Engineer: The target is a DinB-like domain-containing protein from Paenibacillaceae.

Target sequence: MDDFNKYLSTTRENLLNEISFLNDDEFNRTFETSMWSIAQVCHHLLKTENLFRKAILFGIKQKILSKTERQPIEIVLDKSVKYQAPQISEPDSGPFQVSQIIQLLSESRIKLMDVLVKIEDKSIVEEIAVNHPRFGNLPLDQWIELLYLHEQRHTEQIKDLKALL

Starting minibinder sequence: QKLTEEQKEELKKLAEKIFAAGGKDDELFQEFMKNFGEFAKEAAKKIEEADDDEEFDKLLDKADDALLIIFGVVLLAMFRNFQ

In silico complex, binder last:
Amino acid sequence: MDDFNKYLSTTRENLLNEISFLNDDEFNRTFETSMWSIAQVCHHLLKTENLFRKAILFGIKQKILSKTERQPIEIVLDKSVKYQAPQISEPDSGPFQVSQIIQLLSESRIKLMDVLVKIEDKSIVEEIAVNHPRFGNLPLDQWIELLYLHEQRHTEQIKDLKALL
Amino acid sequence: QKLTEEQKEELKKLAEKIFAAGGKDDELFQEFMKNFGEFAKEAAKKIEEADDDEEFDKLLDKADDALLIIFGVVLLAMFRNFQ
Repeated sequence: MDDFNKYLSTTRENLLNEISFLNDDEFNRTFETSMWSIAQVCHHLLKTENLFRKAILFGIKQKILSKTERQPIEIVLDKSVKYQAPQISEPDSGPFQVSQIIQLLSESRIKLMDVLVKIEDKSIVEEIAVNHPRFGNLPLDQWIELLYLHEQRHTEQIKDLKALL
Repeated sequence: QKLTEEQKEELKKLAEKIFAAGGKDDELFQEFMKNFGEFAKEAAKKIEEADDDEEFDKLLDKADDALLIIFGVVLLAMFRNFQ
């Protein structure tokens, strides 16, 4: 659990460092019709964190132990592979304020940490799995890892977008 | 709304196939929506509208095994097109 807190905090801090000094025009700037703005990437991250939190809470509550192997979630960091966002996690069009999104991300992280504190026994995160459409039976510890790896991937996307400003 | 014992058995068998296919078999999802769509739509709505994790937690605590299976399939559907 302490390692999850470290990585979640580190990836969140890196994300906030990339967006905190943008003005709202830069934050919402669109470059191509097929590309999300920085604001939309952040809103997608918010929606994804909320959905992952519910999947983790569901896993804790289903009370069914499922031994499963770890899955190769590191491939989410490979920028050469493109994915479509699930419809539920597609961002709203905006515009968004930087301060608004930072506050929403903070509120979301508080809720996530409240769910994670319910996992007092570290063995339970390796023994319970929730099905993921790409990775199959994914243990709860890897749902947490996937969450911060996904945020890391999108922080790199934000850096790329900032280079276009 | 409650499922009959026959519907619960059909749901369990279908969910096992859906999970074994990793959620990638569109025909199985279409069969699920055909037979359990009202329950699935209600479950999806509750998942999306749960602003408070305590409210969502209580929803899960009250759910019988069949409803938990429906929640699992719906969550899998929500994550399909992973990015």

Analyst: Every structure and binding change here is a computational prediction, not a measurement.

Engineer: The first variant combines D57S and F79I. The binder's D57, in helix 3, forms a salt bridge with target K61, while F79, in helix 4, sits against target L51, F52, A55, P133 and W143. Does the pair strengthen the binder's hold?

Analyst: No, predicted binding stays roughly where it was, so the starting design remains the running best. S57 loses the salt bridge and only grazes the target. I79 meets target L51, H132, P133 and W143, which suggests a smaller hydrophobic side chain can serve in this largely nonpolar pocket.

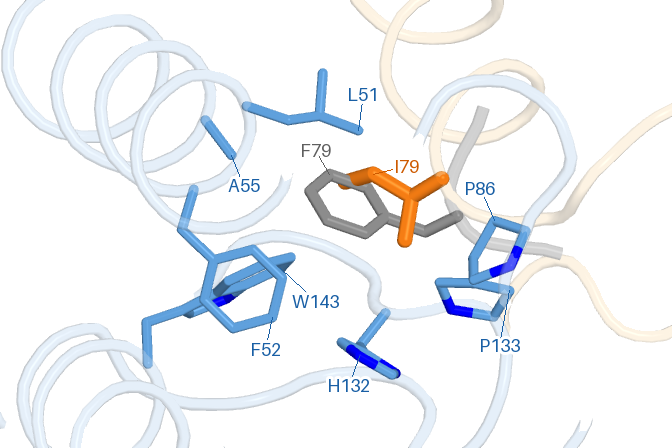
F79I beside target L51, F52, P133 and W143, with the old side chain gray, the new one orange and target residues blue. Dashes in these pictures mark polar contacts in a single prediction; the text follows the consensus of the predictions, so the two can differ.

Engineer: Next come E48Q and F79W. The binder's E48, in helix 2, rests on target I88, and F79 occupies that pocket. Is this better, worse or a tie?

Analyst: Worse, by prediction, and the variant has no reliable placement on the target. Tryptophan may be too bulky for the pocket, but the two substitutions' effects can't be separated.

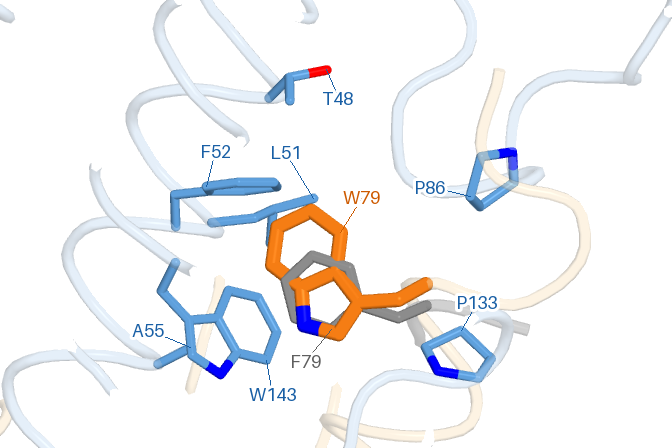
F79W with target L51, F52, P133 and W143.

Engineer: The binder's last residue, Q83, lies against target Y83 and A85. Should I expect Q83N to leave binding intact, or change it?

Analyst: Expect it to stay intact. The shorter asparagine only brushes target Q84, A85, Q87 and E90, so the original contacts probably contribute little.

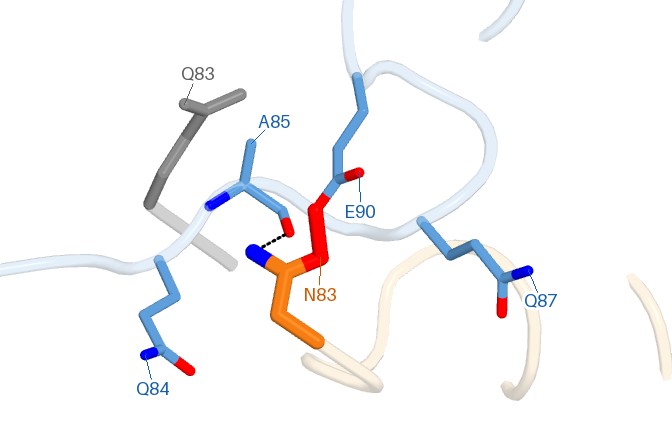
Q83N near target Q84, A85, Q87 and E90, with the old binder laid onto the new pose.

Engineer: L75, in the binder's helix 4, leans on target F58. Does L75W strengthen binding?

Analyst: No, predicted binding gets weaker, and how the variant docks is uncertain. Tryptophan is hydrophobic too, but its double ring may not fit where leucine does.

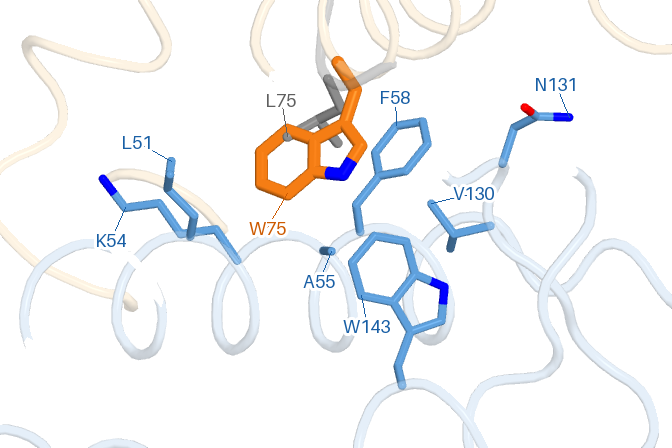
L75W with target L51, K54, A55 and F58.

Engineer: How would you tag F79D, replacing the binder's phenylalanine among target L51, F52 and W143: better, worse or tie?

Analyst: Much worse in the prediction, with no trustworthy pose to inspect. The likely cost is giving up hydrophobic packing while forcing a negative charge, which needs water or polar partners, into a greasy pocket.

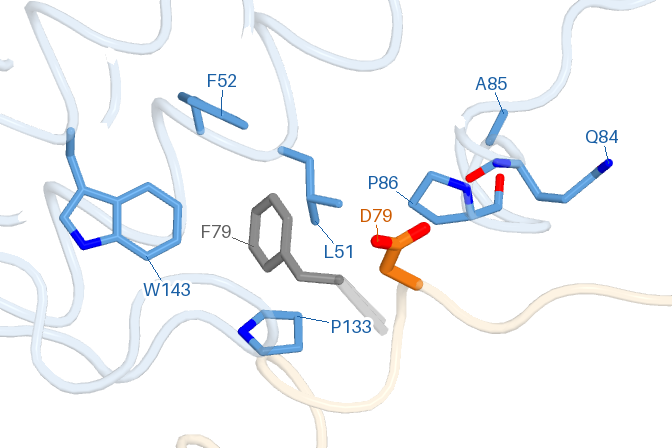
F79D near target L51, F52, P133 and W143, with the variant laid onto the earlier design's pose.

Engineer: The binder's G72, in helix 4, hardly reaches target F58. Should G72Y leave binding intact, or change it?

Analyst: Change it, for the better, according to the prediction, and this becomes the running best. Y72 nestles against target F58, I64, V130 and N131, and forms hydrogen bonds to N131, including its backbone. The ring appears to fill space that glycine leaves empty, with polar partners available on the neighboring target strand.

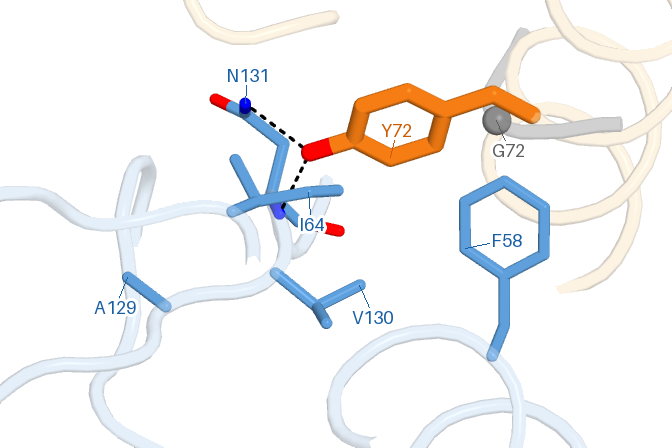
G72Y with target F58, I64, V130 and N131.

Engineer: One helical turn along, the binder's L76 contacts target N131, H132 and P133. Does L76F tighten the hold?

Analyst: Yes, predicted binding strengthens greatly, and L76F joins G72Y in the running best. F76 touches the same residues, and binder F82 picks up target Q87. Those contacts alone don't explain so large a gain, though a flat aromatic ring may cover the histidine and proline better than leucine does.

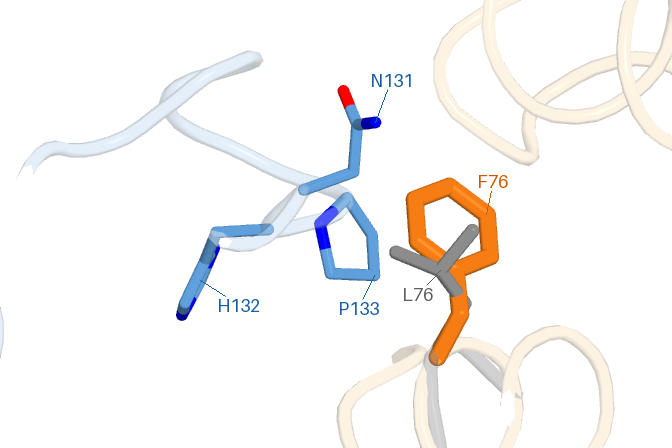
L76F with target N131, H132 and P133.

Engineer: F79Y adds a hydroxyl to the binder ring that sits among target L51, F52, A55, P133 and W143. Better, worse or tie?

Analyst: Predicted to be much worse. Y79 keeps only P133, while binder L75 loses target A55 and binder F82 loses target Q87. The pocket seems to lack either room or a partner for the hydroxyl, in keeping with the results for bulky tryptophan and charged aspartate.

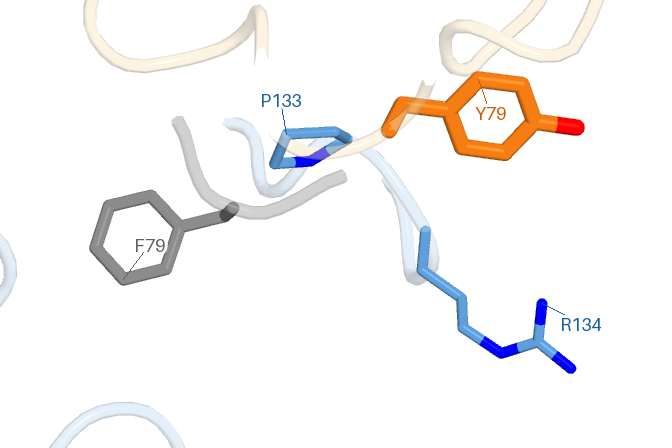
F79Y near target P133 and R134, with the old binder laid onto the new pose.

Engineer: Now F79I comes alone, replacing that same pocket phenylalanine in the running best. Should I expect binding to hold steady or change?

Analyst: Expect it to hold steady, so F79 stays. I79 retains target L51, P133 and W143, and binder F82 now reaches target K47 and L51. Meanwhile binder E48 and M78 leave target I88, and binder N81 leaves target Q84. The gains and losses may cancel, and the pocket evidently doesn't require an aromatic ring.

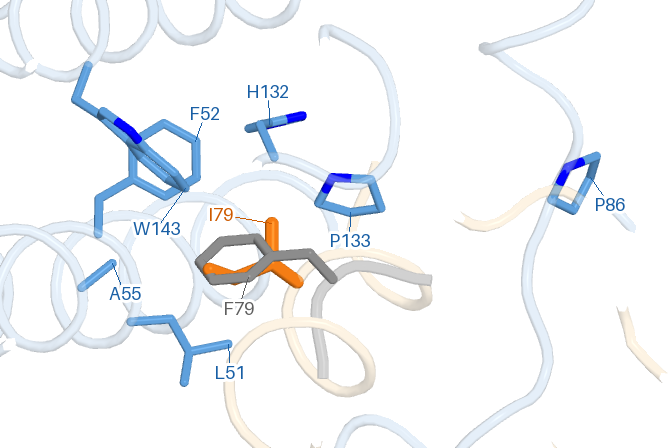
F79I with target L51, F52, A55, P133 and W143.

Engineer: F82, at the end of the binder's helix 4, rests on target Q87. Does F82L strengthen binding?

Analyst: No, modelled binding is about level, and the running best stands. L82 only skims the target around Y83 to P86 and at H150. Binder Q83 gains target Y83 and Q84, while binder D57 loses a salt bridge to target K118. Neither side chain at 82 seems firmly seated in this setting.

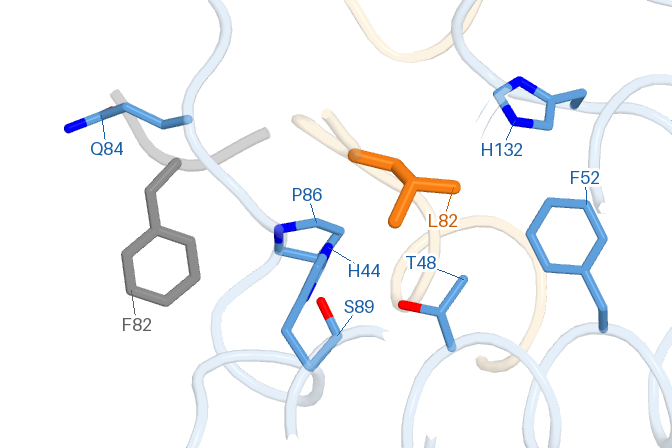
F82L near target H44, T48, Q84 and P86, with the old binder laid onto the new pose.

Engineer: K2N changes a loop residue at the binder's N-terminus that has no lasting contact with the target. Which tag does it get?

Analyst: A predicted tie. Asparagine makes no stable contact either, so removing this charge probably goes unnoticed at the interface.

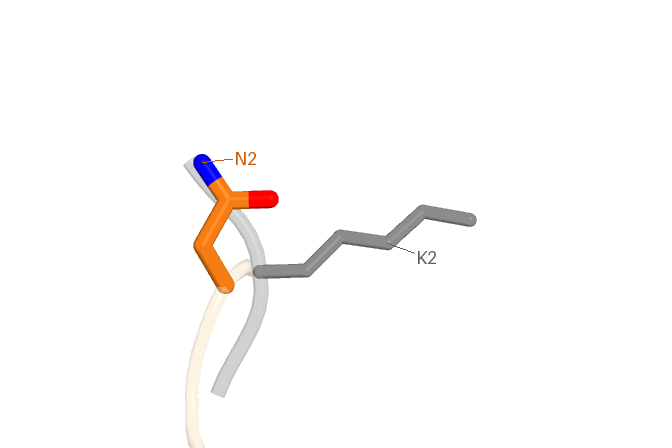
K2N, with no target residue close enough to draw.

Engineer: Take F79I and F82L together, with binder F79 starting in its pocket and F82 on target Q87. Should that leave binding intact, or change it?

Analyst: The prediction is a change for the better, and both enter the running best. I79 sits against target L51, F52, P133 and W143, while L82 settles onto the target helix at K47, T48 and L51. Binder Q83 gains target Y83, although the contacts with target I88 and the salt bridge to target K118 go.

Each substitution alone ties on the same background, so the gain belongs to the pair. Plausibly, the smaller residue at 79 lets position 82 approach that helix, where leucine fits better than phenylalanine.

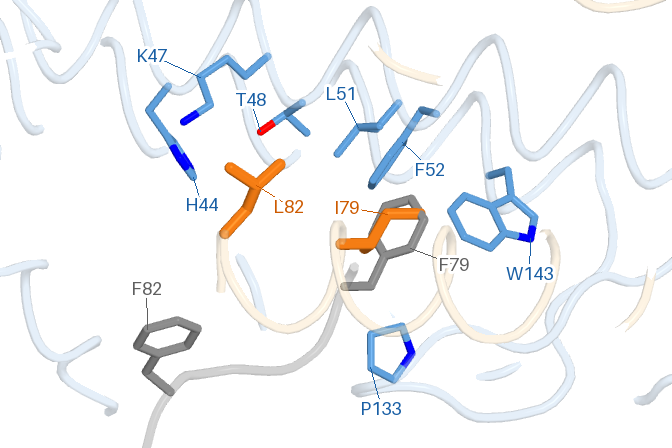
F79I and F82L with target K47, T48, L51, F52, P133 and W143.

Engineer: The binder's I47, in helix 2, makes a backbone hydrogen bond to target K54, and E54, in helix 3, has no regular partner on the target. Do I47L and E54G improve the hold?

Analyst: No, computed binding hardly moves. L47 keeps the hydrogen bond, as one would expect of a backbone interaction, and G54 makes no consistent contact. Binder F56 gains target F58 without evident benefit.

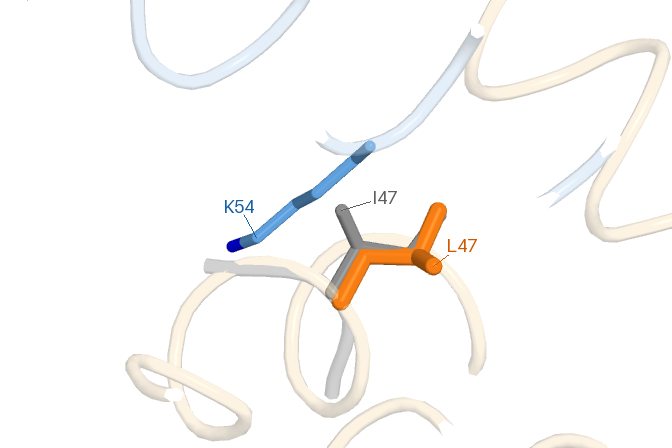
I47L with target K54.

Engineer: Tag E48D with F71Y. In the running best, binder E48 just grazes target K54, and binder F71, in helix 4, just grazes target F58.

Analyst: Tie, as modelled. D48 and Y71 touch those same residues just as lightly. Both probably lie too near the rim for a shorter acid or an added hydroxyl to matter.

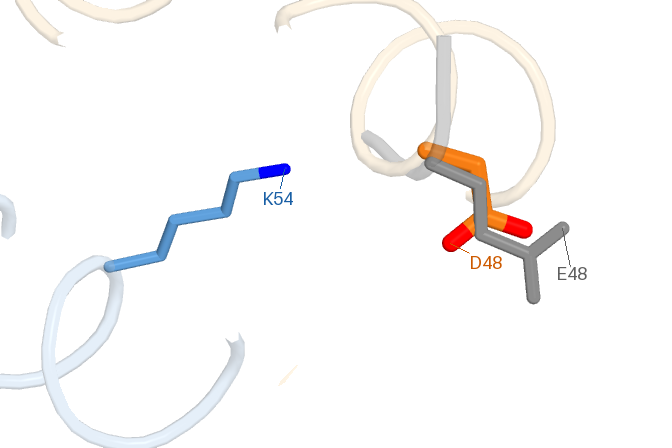
E48D with target K54.

Engineer: Q30K and F39D put charges into the binder's helix 2, at positions that don't steadily touch the target. Should binding stay intact or change?

Analyst: It is predicted to stay intact. Neither new side chain engages the target, though binder D53 gains packing against target R53. Charge seems tolerated away from the interface, but this doesn't show whether the binder's fold is as stable without F39.

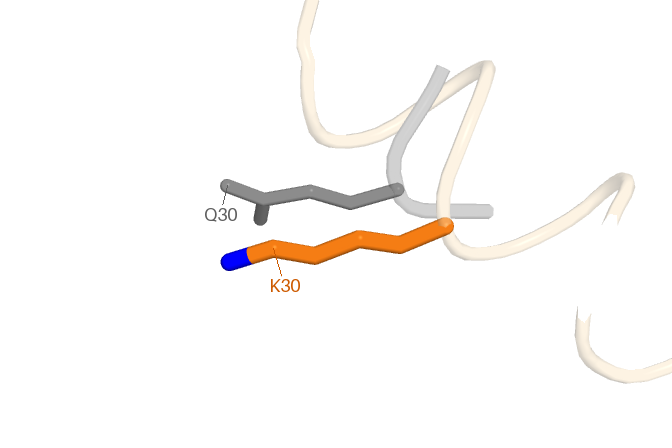
Q30K, with no target residue near enough to show.

Engineer: R80, in the binder's helix 4, lies against target P133. Does R80L strengthen binding?

Analyst: No, it weakens in the prediction, so R80 stays. L80 keeps P133 and adds target Y83 and A85. Binder F29 reaches target P86, binder N81 hydrogen-bonds to that proline's backbone, and binder I79 gains target H132, while binder Q83 loses target Y83. These mostly added contacts don't explain the decline. Arginine's length or charge may suit this position better.

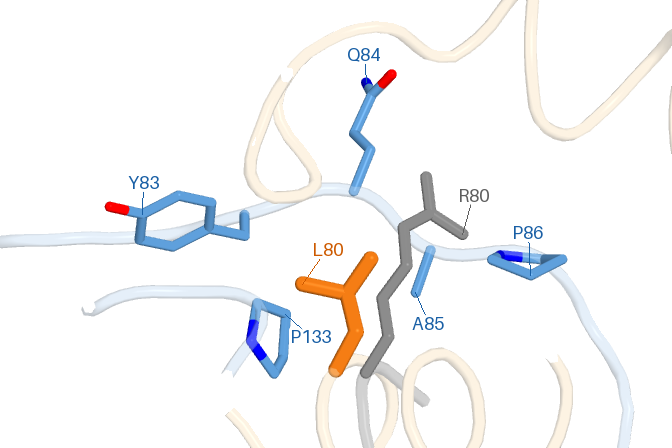
R80L with target Y83, A85, P86 and P133.

Engineer: K2N returns alongside L68F. Binder K2 is off the interface, and L68, in helix 4, touches target Q62. Better, worse or tie?

Analyst: The prediction gives a tie. N2 stays disengaged, and F68 adds target F58 while keeping Q62. However, binder Y72 loses target I64 and binder Q83 loses target Y83, so the larger ring may merely trade one contact for others.

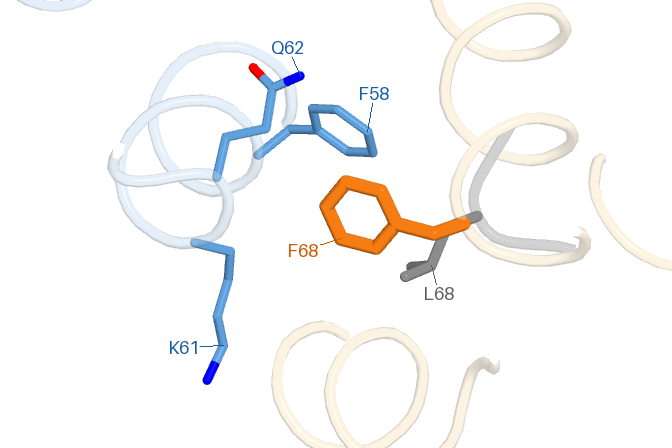
L68F with target F58, K61 and Q62.

Engineer: What about I47L with M78Q? Binder I47 has its backbone bond to target K54, and M78, in helix 4, rests on target L51. Should I expect intact binding or a change?

Analyst: Expect intact binding, with the running best unchanged. L47 preserves the bond and Q78 still lies on L51. Binder F56 gains target F58, while binder D51 loses its backbone hydrogen bond to target K111 and binder Q83 loses target Y83. Position 78 seems to accept a polar group, perhaps because it borders the pocket.

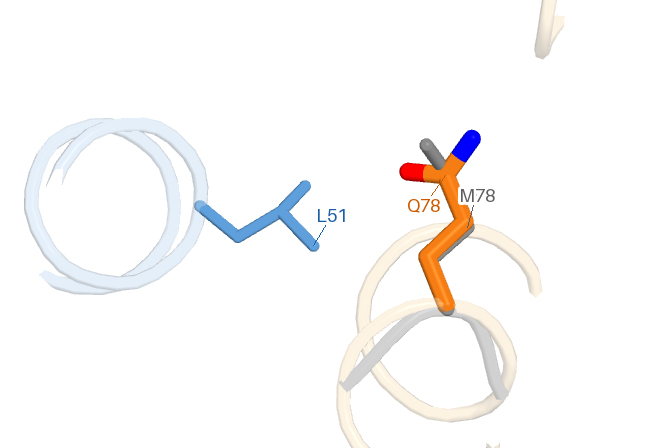
M78Q with target L51.

Engineer: Which design comes out best overall?

Analyst: The one carrying G72Y, L76F, F79I and F82L. It is predicted to bind far better than the start, and its modelled interface is a confident one.

Final sequence: QKLTEEQKEELKKLAEKIFAAGGKDDELFQEFMKNFGEFAKEAAKKIEEADDDEEFDKLLDKADDALLIIFYVVLFAMIRNLQ

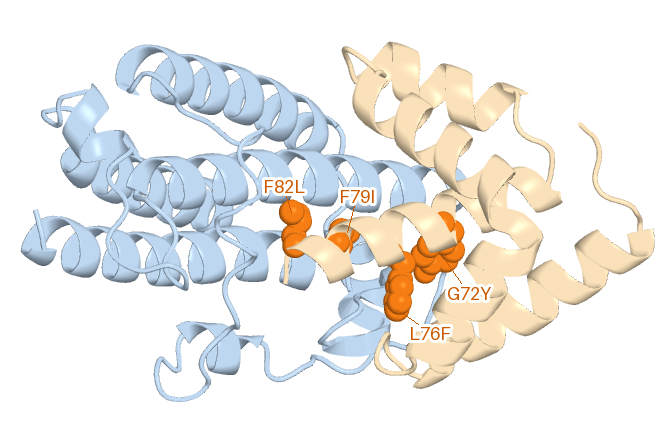
The whole final complex, with the target pale blue, the binder pale orange and the side chains that differ from the start as orange spheres.

Engineer: So what does this target want from a binder?

Analyst: The predictions favor a closely fitted, mostly hydrophobic face on binder helix 4. They favor tyrosine at 72, reaching target F58, I64 and V130 and hydrogen-bonding to N131, and phenylalanine at 76, over target N131, H132 and P133. Position 79 suits a nonpolar side chain no larger than phenylalanine, among target L51, F52, P133 and W143. Isoleucine there does best when paired with leucine at 82, against target K47, T48 and L51.

Binder helix 3 supports this face, with F56 and L60 along target K54, L57, F58 and K61, and with salt bridges from binder D53 and D61 to target R53 and K61. Those positions are never varied, so their importance is inferred.

The predictions argue against aspartate or tyrosine at 79, probably tryptophan there too, tryptophan at 75 and leucine in place of R80. Substitutions at the rim or away from the interface make little predicted difference, and extra contacts alone are no sign of a better design.